Designing a minibinder for a carboxymuconolactone decarboxylase-like protein

The target is a carboxymuconolactone decarboxylase-like domain-containing protein from Actinomycetes, with this sequence: MDQHSDDTAPERRARDPETTRRASGRDRAGESPGGDFFSMTVEHLFTEVWSRDGLSGRDRRLLLLGLLVGQGMDDALEVQIDAALRTSELTPGELREIVLFLTHYAGWPRGARLNGQVEDLITRSGRDRGAGR

The starting design is a 70-residue minibinder: SREEDEELLRKVERELPKLKRMIRELYRRVEKNGGKFSDDDRREYEFLEAAYVIALIMRRALRERIRRQQ

Structure prediction before any mutation:
């Protein structure tokens, strides 16, 4: 059960580009993000890069958060942080550690913006759970 | 080529607001279901967020390349 990552073989098939497209359900209905070239590029990267065993999905998210902070991509950061909280991939405590760490490398202005985003999203998450919705 | 890069940039810029809207719609759908991600919703969310971030990265790279091509 825990010898191999049992998720590598059957989940790789479940993560084929066709399966990913069916799971999203929207690409065929009339909107294709970025046309054929863009959609094929995204699907290929999603199934080939993010399914690899060399880094966990969590490790990849951490790397991506660092990249996005360094580039000042606040909209993408909000989506990534919100997703991590809602899927429980990262805890509020871990996000605060990330803010502290990245502020030393990205600089105070970007760190302060990241902190504001993180604390706002943590507060929203607490209201949703505490109120039962 | 320049012309190919400019065309791709236009496509990427046109798709960015659509991707953001799809993410918001999925978020609202999850909220209506008590804030709980189904496995399918989680996969869709991961796909849409990855596509959005890749589009932003592509836009930045294309803008830089077109600038250098002059």
């Amino acid at each position: 059960m825990d010898q191999h990552s049992d998720d590598t073989a059957p989940e790789r098939r479940a993560r084929d580009p066709e399966t990913t497209r069916r799971a999203s359900g929207r690409d065929r209905a009339g909107e294709s993000p970025g046309g054929d070239f863009f959609s094929m590029t995204v699907e290929h990267l999603f199934t080939e890069v993010w399914s690899r065993d060399g880094l966990s999905g969590r490790d990849r998210r951490l790397l991506l958060l660092g990249l996005l902070v360094g580039q000042g991509m606040d909209d993408a950061l909000e989506v990534q942080i919100d997703a991590a909280l809602r899927t429980s991939e990262l805890t509020p405590g871990e996000l605060r550690e990330i803010v502290l760490f990245l502020t030393h490398y990205a600089g105070w202005p970007r760190g302060a913006r990241l902190n504001g985003q993180v604390e706002d999203l943590i507060t929203r998450s607490g209201r949703d759970r505490g109120a039962g919705r | 080529s320049r012309e190919e890069d400019e065309e791709l940039l236009r496509k990427v810029e046109r798709e960015l607001p659509k991707l953001k809207r799809m993410i918001r719609e999925l978020y609202r759908r999850v909220e209506k279901n008590g804030g709980k991600f189904s496995d399918d919703d989680r996969r869709e969310y991961e796909f849409l967020e990855a596509a959005y971030v890749i589009a932003l990265i592509m836009r930045r790279a294309l803008r830089e390349r077109i600038r250098r091509q002059q």

The site on the target is mostly helical. It offers nonpolar side chains (Phe38, Val42, Phe46, Trp50, Leu64, Leu68, Ala76, Val79, Ala83), charged ones (Glu43, Arg61, Asp75, Asp82, Arg86, Asp128) and neutral polar ones (Ser39, Gln71, Gln80, Thr87), while loops supply Pro33, Gly72 and Met73. However believable they seem, all structures and binding effects here are computed, not measured.

Each candidate is made from the best design so far and compared with it. The starting design cannot be placed reliably on the target, so its contacts are unknown.

Candidate 1. V30I/E31A enlarges a nonpolar side chain and removes a negative charge in the binder's first helix. For binding, is it one to keep or toss? Prediction: Either; binding is about the same. The binder's placement is still uncertain, and the starting design stays.

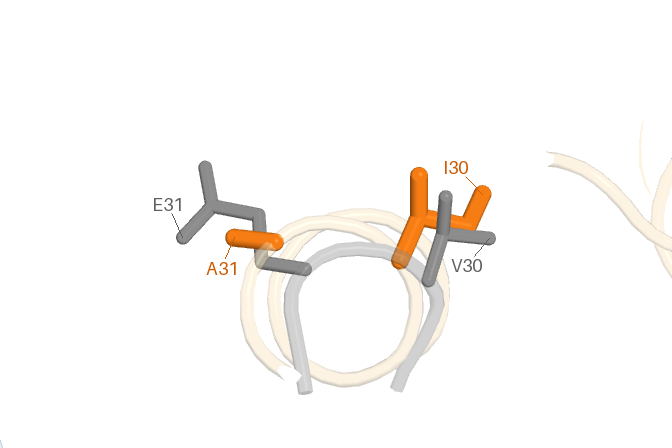
V30I/E31A, with the old binder overlaid on the new pose and no target residue near enough to draw; close-ups show old side chains in gray, new ones in orange and target residues in blue. Only one of the repeated predictions is pictured each time, with dashes for its possible hydrogen bonds; the text counts only contacts that most of the models share.

Candidate 2. E15Y/A51D swaps an acid for an aromatic ring in the first helix and adds an acid to the second. Does it improve binding, or is it a liability? Prediction: It's a liability, and is dropped. With no dependable model of the complex, neither replacement can be singled out.

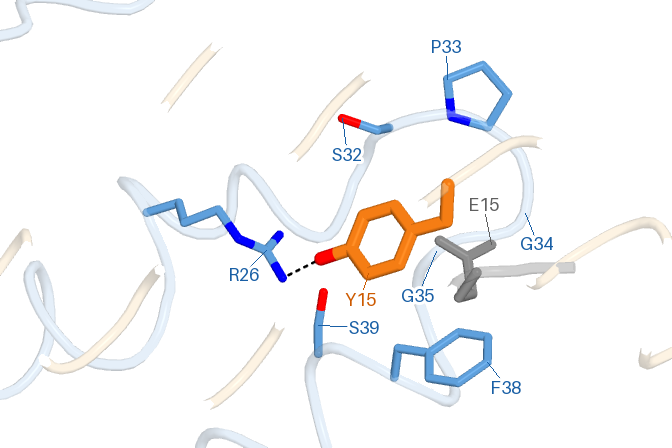
E15Y with target residues including Arg26, Pro33 and Phe38.

Candidate 3. E44T/F47V puts smaller, β-branched side chains in the second helix. Is it harmful or helpful to the complex? Prediction: Neither; it is roughly neutral. No clear binding arrangement emerges, and the pair is not adopted.

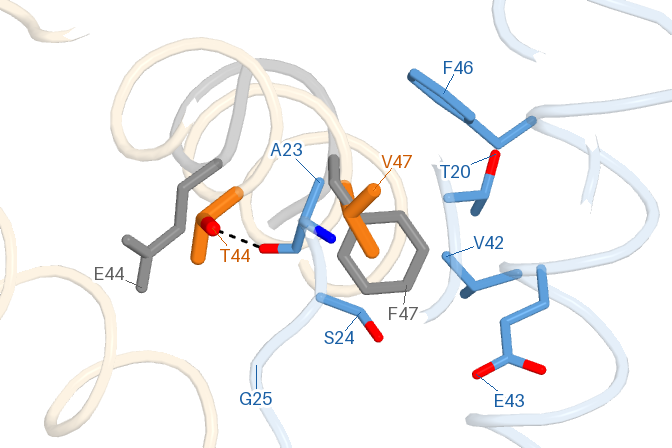
E44T/F47V with target residues including Val42, Glu43 and Phe46.

Candidate 4. E15A trims a first-helix glutamate to alanine, a good helix former. How would you characterise its effect on binding? Prediction: Neutral; binding is essentially unaltered. The placement remains unresolved, and removing this charge appears to matter little. The starting design stays.

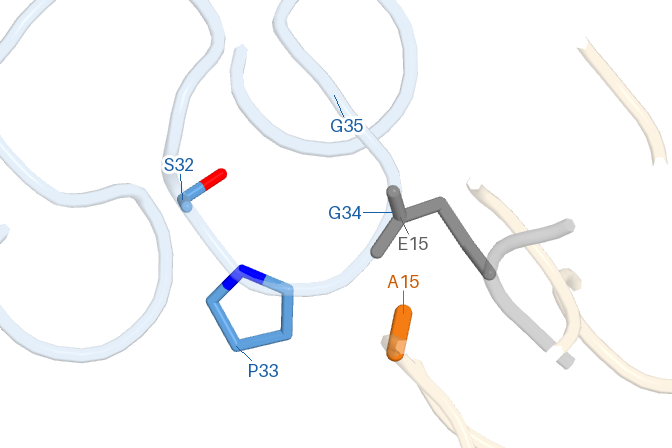
E15A with target Ser32, Pro33, Gly34 and Gly35.

Candidate 5. L8K/F47L turns a first-helix leucine into a cation and a second-helix ring into an aliphatic chain. Does it bind better or worse than the best design so far? Prediction: Worse. There are no trustworthy contacts to explain why, and both replacements are discarded.

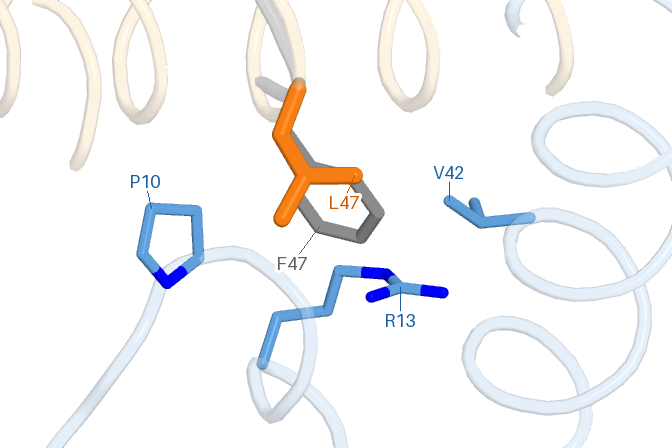
F47L with target Pro10, Arg13 and Val42, the old binder overlaid on the new pose.

Candidate 6. E31W exchanges a first-helix acid for a bulky indole. Keep or toss? Prediction: Toss; binding worsens. The position on the target stays uncertain. Since alanine here is tolerated alongside V30I, added bulk is a likelier cause than lost charge.

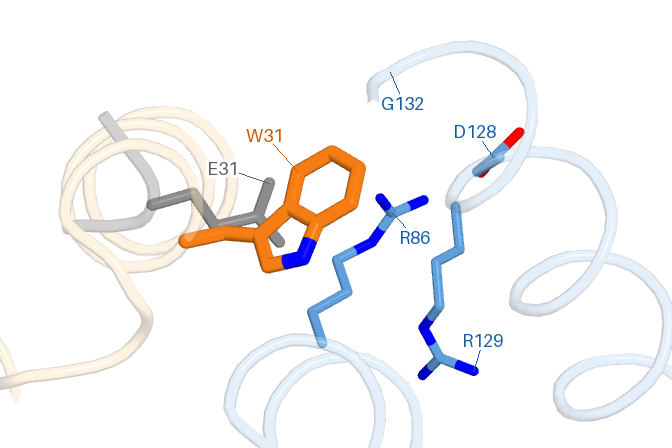
E31W with target residues including Arg86, Asp128 and Arg129, the old binder overlaid on the new pose.

Candidate 7. F47Y/A50R adds a hydroxyl to one second-helix side chain and puts a long cation a turn away. Is it an improvement or a liability? Prediction: It improves binding greatly, and becomes the best design so far. The binder now has a well-defined position. Its Tyr47 lies against target Glu43 and hydrogen-bonds to it, while its Arg50 rests on target Trp50. Arginine often pairs well with an indole ring, so this may help seat the helix, but the two replacements share the credit.

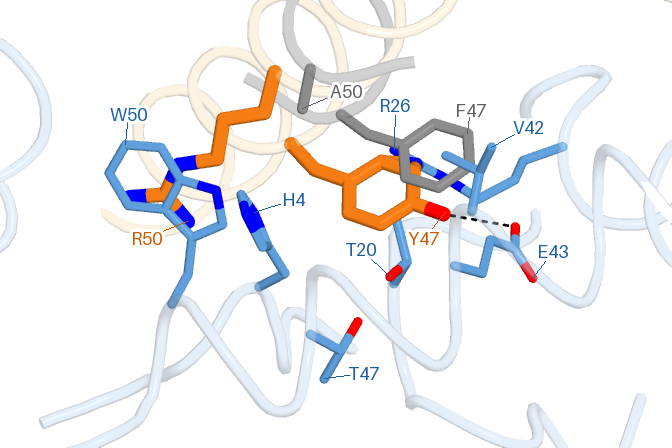
F47Y/A50R with target residues including Val42, Glu43 and Trp50.

Candidate 8. R43K/Y45R alters the second helix, where binder Arg43 has no consistent target contact and binder Tyr45 lies against target Ala83, Arg86 and Thr87. Is it harmful or helpful? Prediction: Very harmful, and it is dropped. The binder can no longer be placed reliably. Trading a ring for a positive charge beside target Arg86 is a plausible cause, though R43K may contribute.

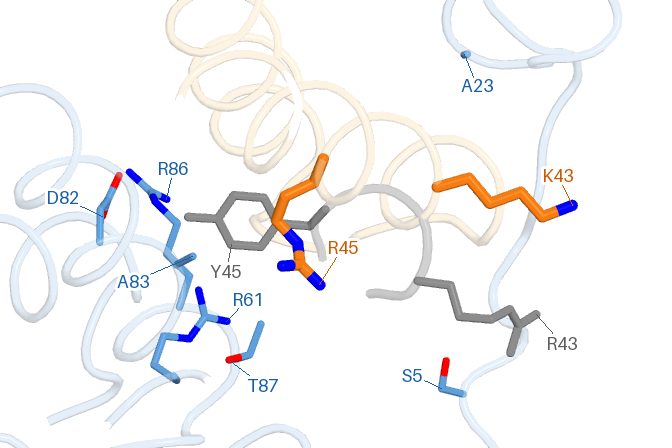
R43K/Y45R with target residues including Ala83, Arg86 and Thr87.

Candidate 9. Y47H shrinks the second-helix ring that touches and hydrogen-bonds to target Glu43. What is its effect on binding? Prediction: Neutral, so tyrosine stays. The binder shifts, His47 meets target Val42, and binder Ile54 picks up target Leu45. The hydrogen bond seems dispensable, perhaps because new packing compensates.

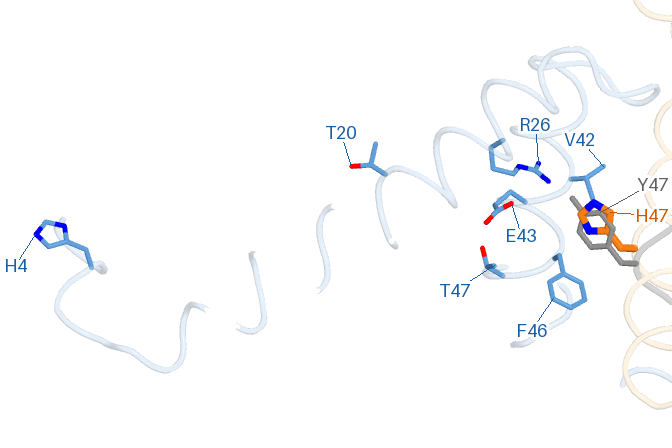
Y47H with target residues including Val42, Glu43 and Phe46.

Candidate 10. E44D shortens a second-helix acid that makes no lasting contact with the target. Is binding better or worse than in the best design so far? Prediction: Neither; it looks about equal. The binder moves, its Asp44 grazes target Thr19, and its Lys18 approaches the similarly charged target Arg28. Position 44 appears peripheral, and glutamate stays.

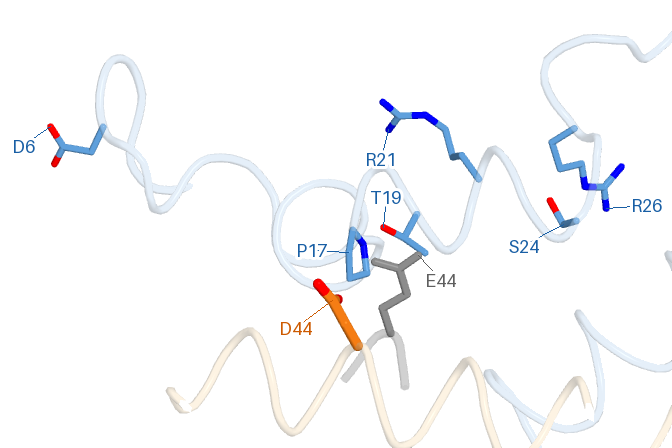
E44D with target residues including Thr19, Arg21 and Arg26.

Candidate 11. Y45W enlarges the second-helix ring resting on target Ala83, Arg86 and Thr87. Should it be kept or tossed? Prediction: Toss; binding worsens. Binder Trp45 retains target Ala83 and Thr87 but loses Arg86. The binder shifts, bringing its Ile54 onto target Leu45. This patch probably fits tyrosine's shape better than the wider indole.

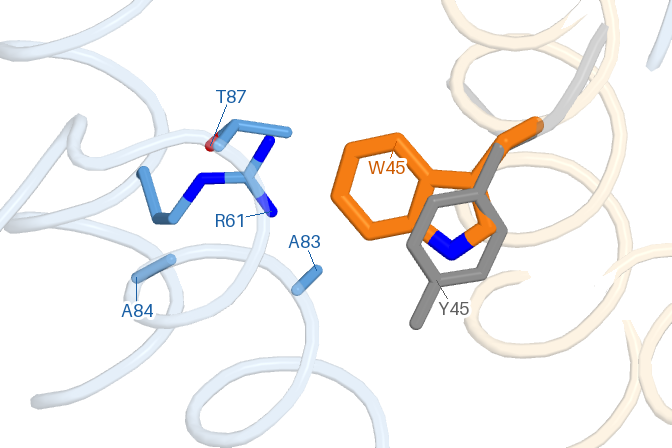
Y45W with target Arg61, Ala83, Ala84 and Thr87, the old binder overlaid on the new pose.

Candidate 12. R60M replaces a second-helix arginine that hydrogen-bonds to the backbone of target Gln71 and lies along target Gln71 and Met73. Does it improve binding, or is it a liability? Prediction: It's a liability, so arginine stays. Binder Met60 touches only target Met73. Methionine offers a flexible nonpolar chain but cannot donate the hydrogen bond, which likely explains the loss.

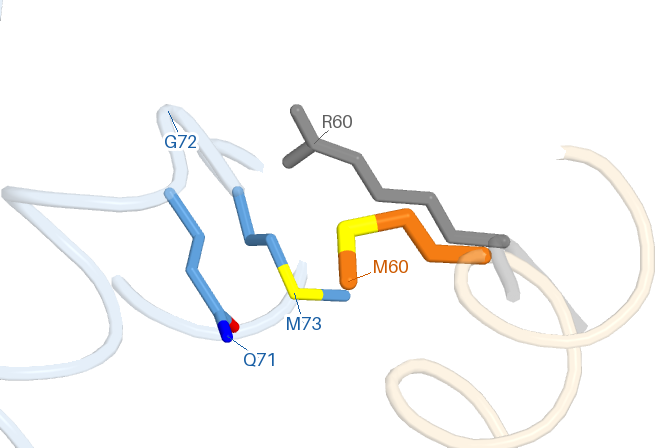
R60M with target Gln71, Gly72 and Met73.

Candidate 13. Y27L replaces a first-helix tyrosine that hydrogen-bonds to target Asp82 and leans on target Arg86. Is it harmful or helpful? Prediction: Helpful, and it becomes the best design so far. Binder Leu27 keeps the Arg86 contact without the hydrogen bond. The contacts alone do not explain the gain; leucine may sit more comfortably against the arginine's aliphatic stem.

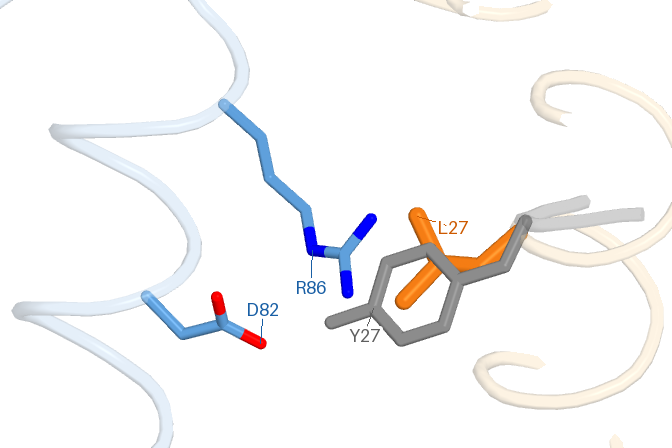
Y27L with target Asp82 and Arg86.

Candidate 14. L27F/E49L changes both helices. Binder Leu27 touches target Arg86, while binder Glu49 forms a salt bridge with target Arg61, hydrogen-bonds to Gln80 and rests on Ala83. How does the pair affect binding? Prediction: Very unfavourably, and it is discarded. No reliable placement remains. The restored ring at 27, leucine's fit at 49, or their combination could be responsible.

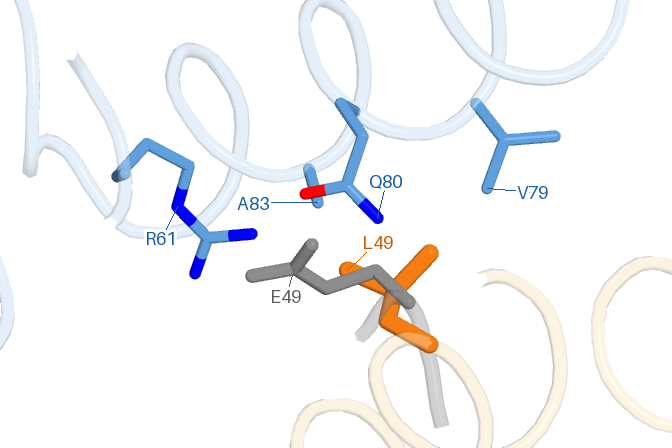
E49L with target Arg61, Val79, Gln80 and Ala83.

Candidate 15. F37M/E49D replaces the binder's loop phenylalanine, which lies on target Arg86, and shortens the acid that reaches target Arg61, Gln80 and Ala83. Is binding better or worse than in the best design so far? Prediction: Far worse, so neither replacement is kept. The binder's position becomes uncertain. Retaining the negative charge is not enough here, but aspartate's shorter reach cannot be separated from the loss of the loop's ring.

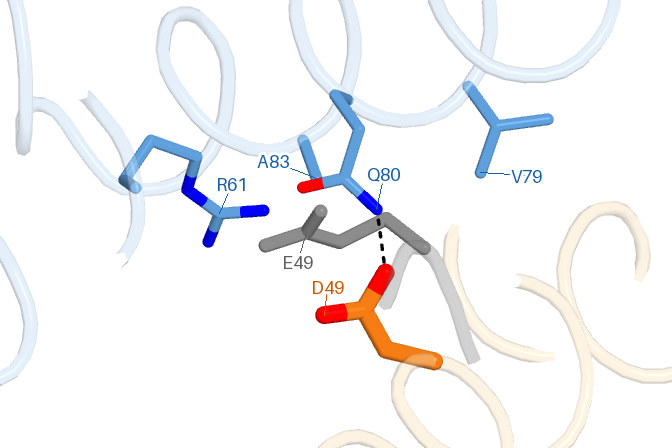
E49D with target Arg61, Val79, Gln80 and Ala83.

Candidate 16. V53T/I54Y changes neighbours in the second helix. Binder Val53 contacts target Leu68, Ala76 and Gln80, and binder Ile54 contacts target Phe46. Keep or toss? Prediction: Keep; binding improves, making this the best design so far. Binder Thr53 gives up Leu68 and Ala76 but now hydrogen-bonds to Gln80, while binder Tyr54 spans target Val42 and Phe46. The polar pairing, the broader nonpolar cover, or both may account for the gain.

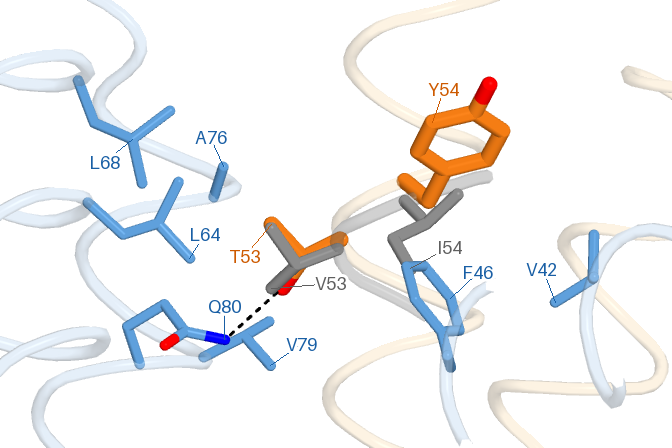
V53T/I54Y with target residues including Val42, Phe46, Leu68 and Gln80.

Candidate 17. Y47W/A51G enlarges the second-helix ring lying on target Glu43 and strips the methyl from an alanine that just brushes target Val42 and Phe46. Is it an improvement or a liability? Prediction: Neither; it's neutral, and is not adopted. Binder Trp47 still rests on Glu43, Gly51 makes no persistent contact, and binder Met58 leaves target Phe38. Position 47 seems to accommodate different rings.

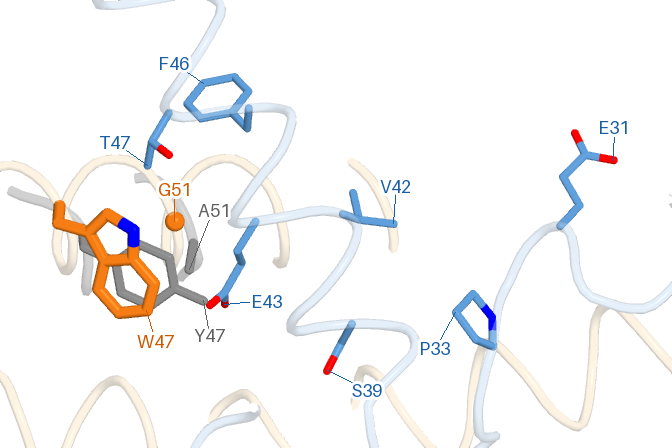
Y47W/A51G with target residues including Val42, Glu43 and Phe46.

Candidate 18. E49I puts a branched hydrocarbon in place of the second-helix acid that engages target Arg61, Gln80 and Ala83. Is it harmful or helpful? Prediction: Neither; it is roughly neutral, and glutamate stays. Binder Ile49 settles on target Val79 and Ala83. Binder Glu46 takes over the Arg61 salt bridge, though it nears target Glu89, and binder Phe37 gains target Thr87. Binder Glu31 loses its salt bridge to target Arg86, while binder Arg50 no longer sits near the like charge of Arg61. These trades may cancel, so losing Glu49's salt bridge cannot by itself explain candidates 14 and 15.

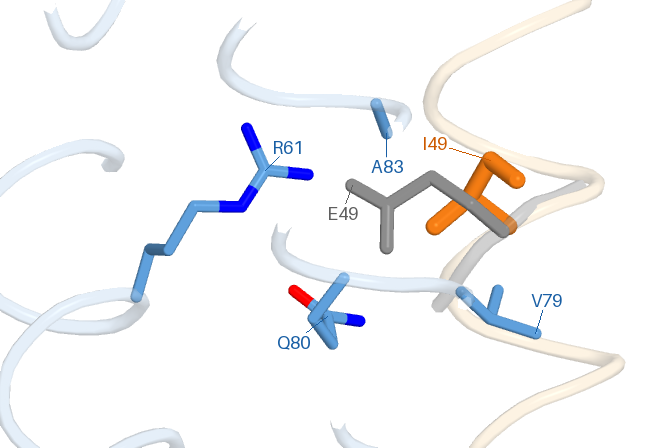
E49I with target Arg61, Val79, Gln80 and Ala83.

Candidate 19. Y45W/Y47W enlarges two second-helix rings, the first touching target Ala83, Arg86 and Thr87 and the second target Glu43. What is the effect on binding? Prediction: Unfavourable; binding suffers and the pair is dropped. The binder shifts, with its Trp45 keeping only Ala83 and its Trp47 touching target Val42 and Glu43. Binder Arg42 loses its hydrogen bond to the backbone of target Thr87. Y45W is the likelier cause, since it is also predicted to weaken binding alone.

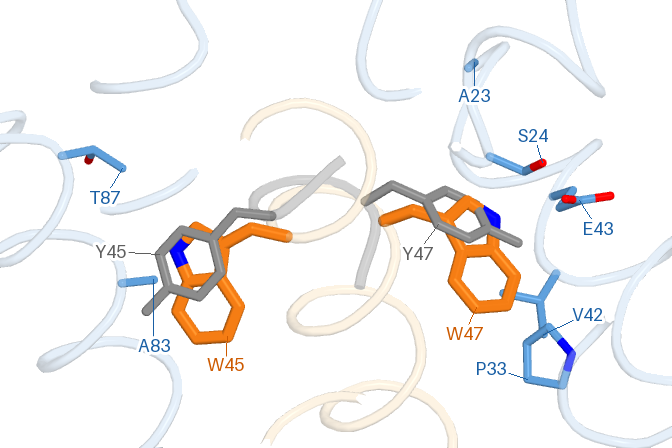
Y45W/Y47W with target residues including Val42, Glu43, Ala83 and Thr87.

The best design overall is candidate 16, carrying Y27L/F47Y/A50R/V53T/I54Y. It has a confidently modelled interface and is predicted to bind far better than the start. Its sequence is: SREEDEELLRKVERELPKLKRMIRELLRRVEKNGGKFSDDDRREYEYLERAYTYALIMRRALRERIRRQQ

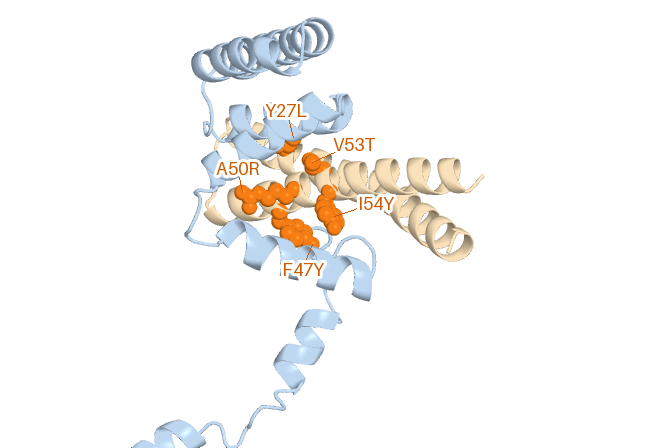
The final complex, with the target in pale blue, the binder in pale orange and side chains that differ from the start as orange spheres.

The predictions favour a binder whose second helix carries most of the interface. They prefer tyrosine at binder position 45, against target Ala83, Arg86 and Thr87, and arginine at 60, reaching the backbone of target Gln71. Two pairs are favoured jointly: Tyr47 with Arg50, facing target Glu43, Phe46 and Trp50, and Thr53 with Tyr54, facing target Gln80, Val42 and Phe46. Position 47 also tolerates histidine or, alongside A51G, tryptophan. Position 49 accepts glutamate or isoleucine, with binder Glu46 pairing with target Arg61 in the latter case.

Around target Arg86, the models favour leucine at binder position 27, accompanied by Glu31 and Phe37. Other modelled contacts are not tested directly: binder Leu19 and Met22 cover target Pro33; binder Tyr52, Leu56, Ile57 and Met58 cover target Val79, Ala76, Leu68 and Phe38 respectively; binder Arg42 reaches the backbone of target Thr87; and binder Arg59 pairs with target Asp75.

The predictions argue against tryptophan at 45, methionine at 60 and, on the starting design, tryptophan at 31. They also disfavour E15Y/A51D and L8K/F47L, and most strongly R43K/Y45R, L27F/E49L and F37M/E49D, although blame within these pairs is unresolved.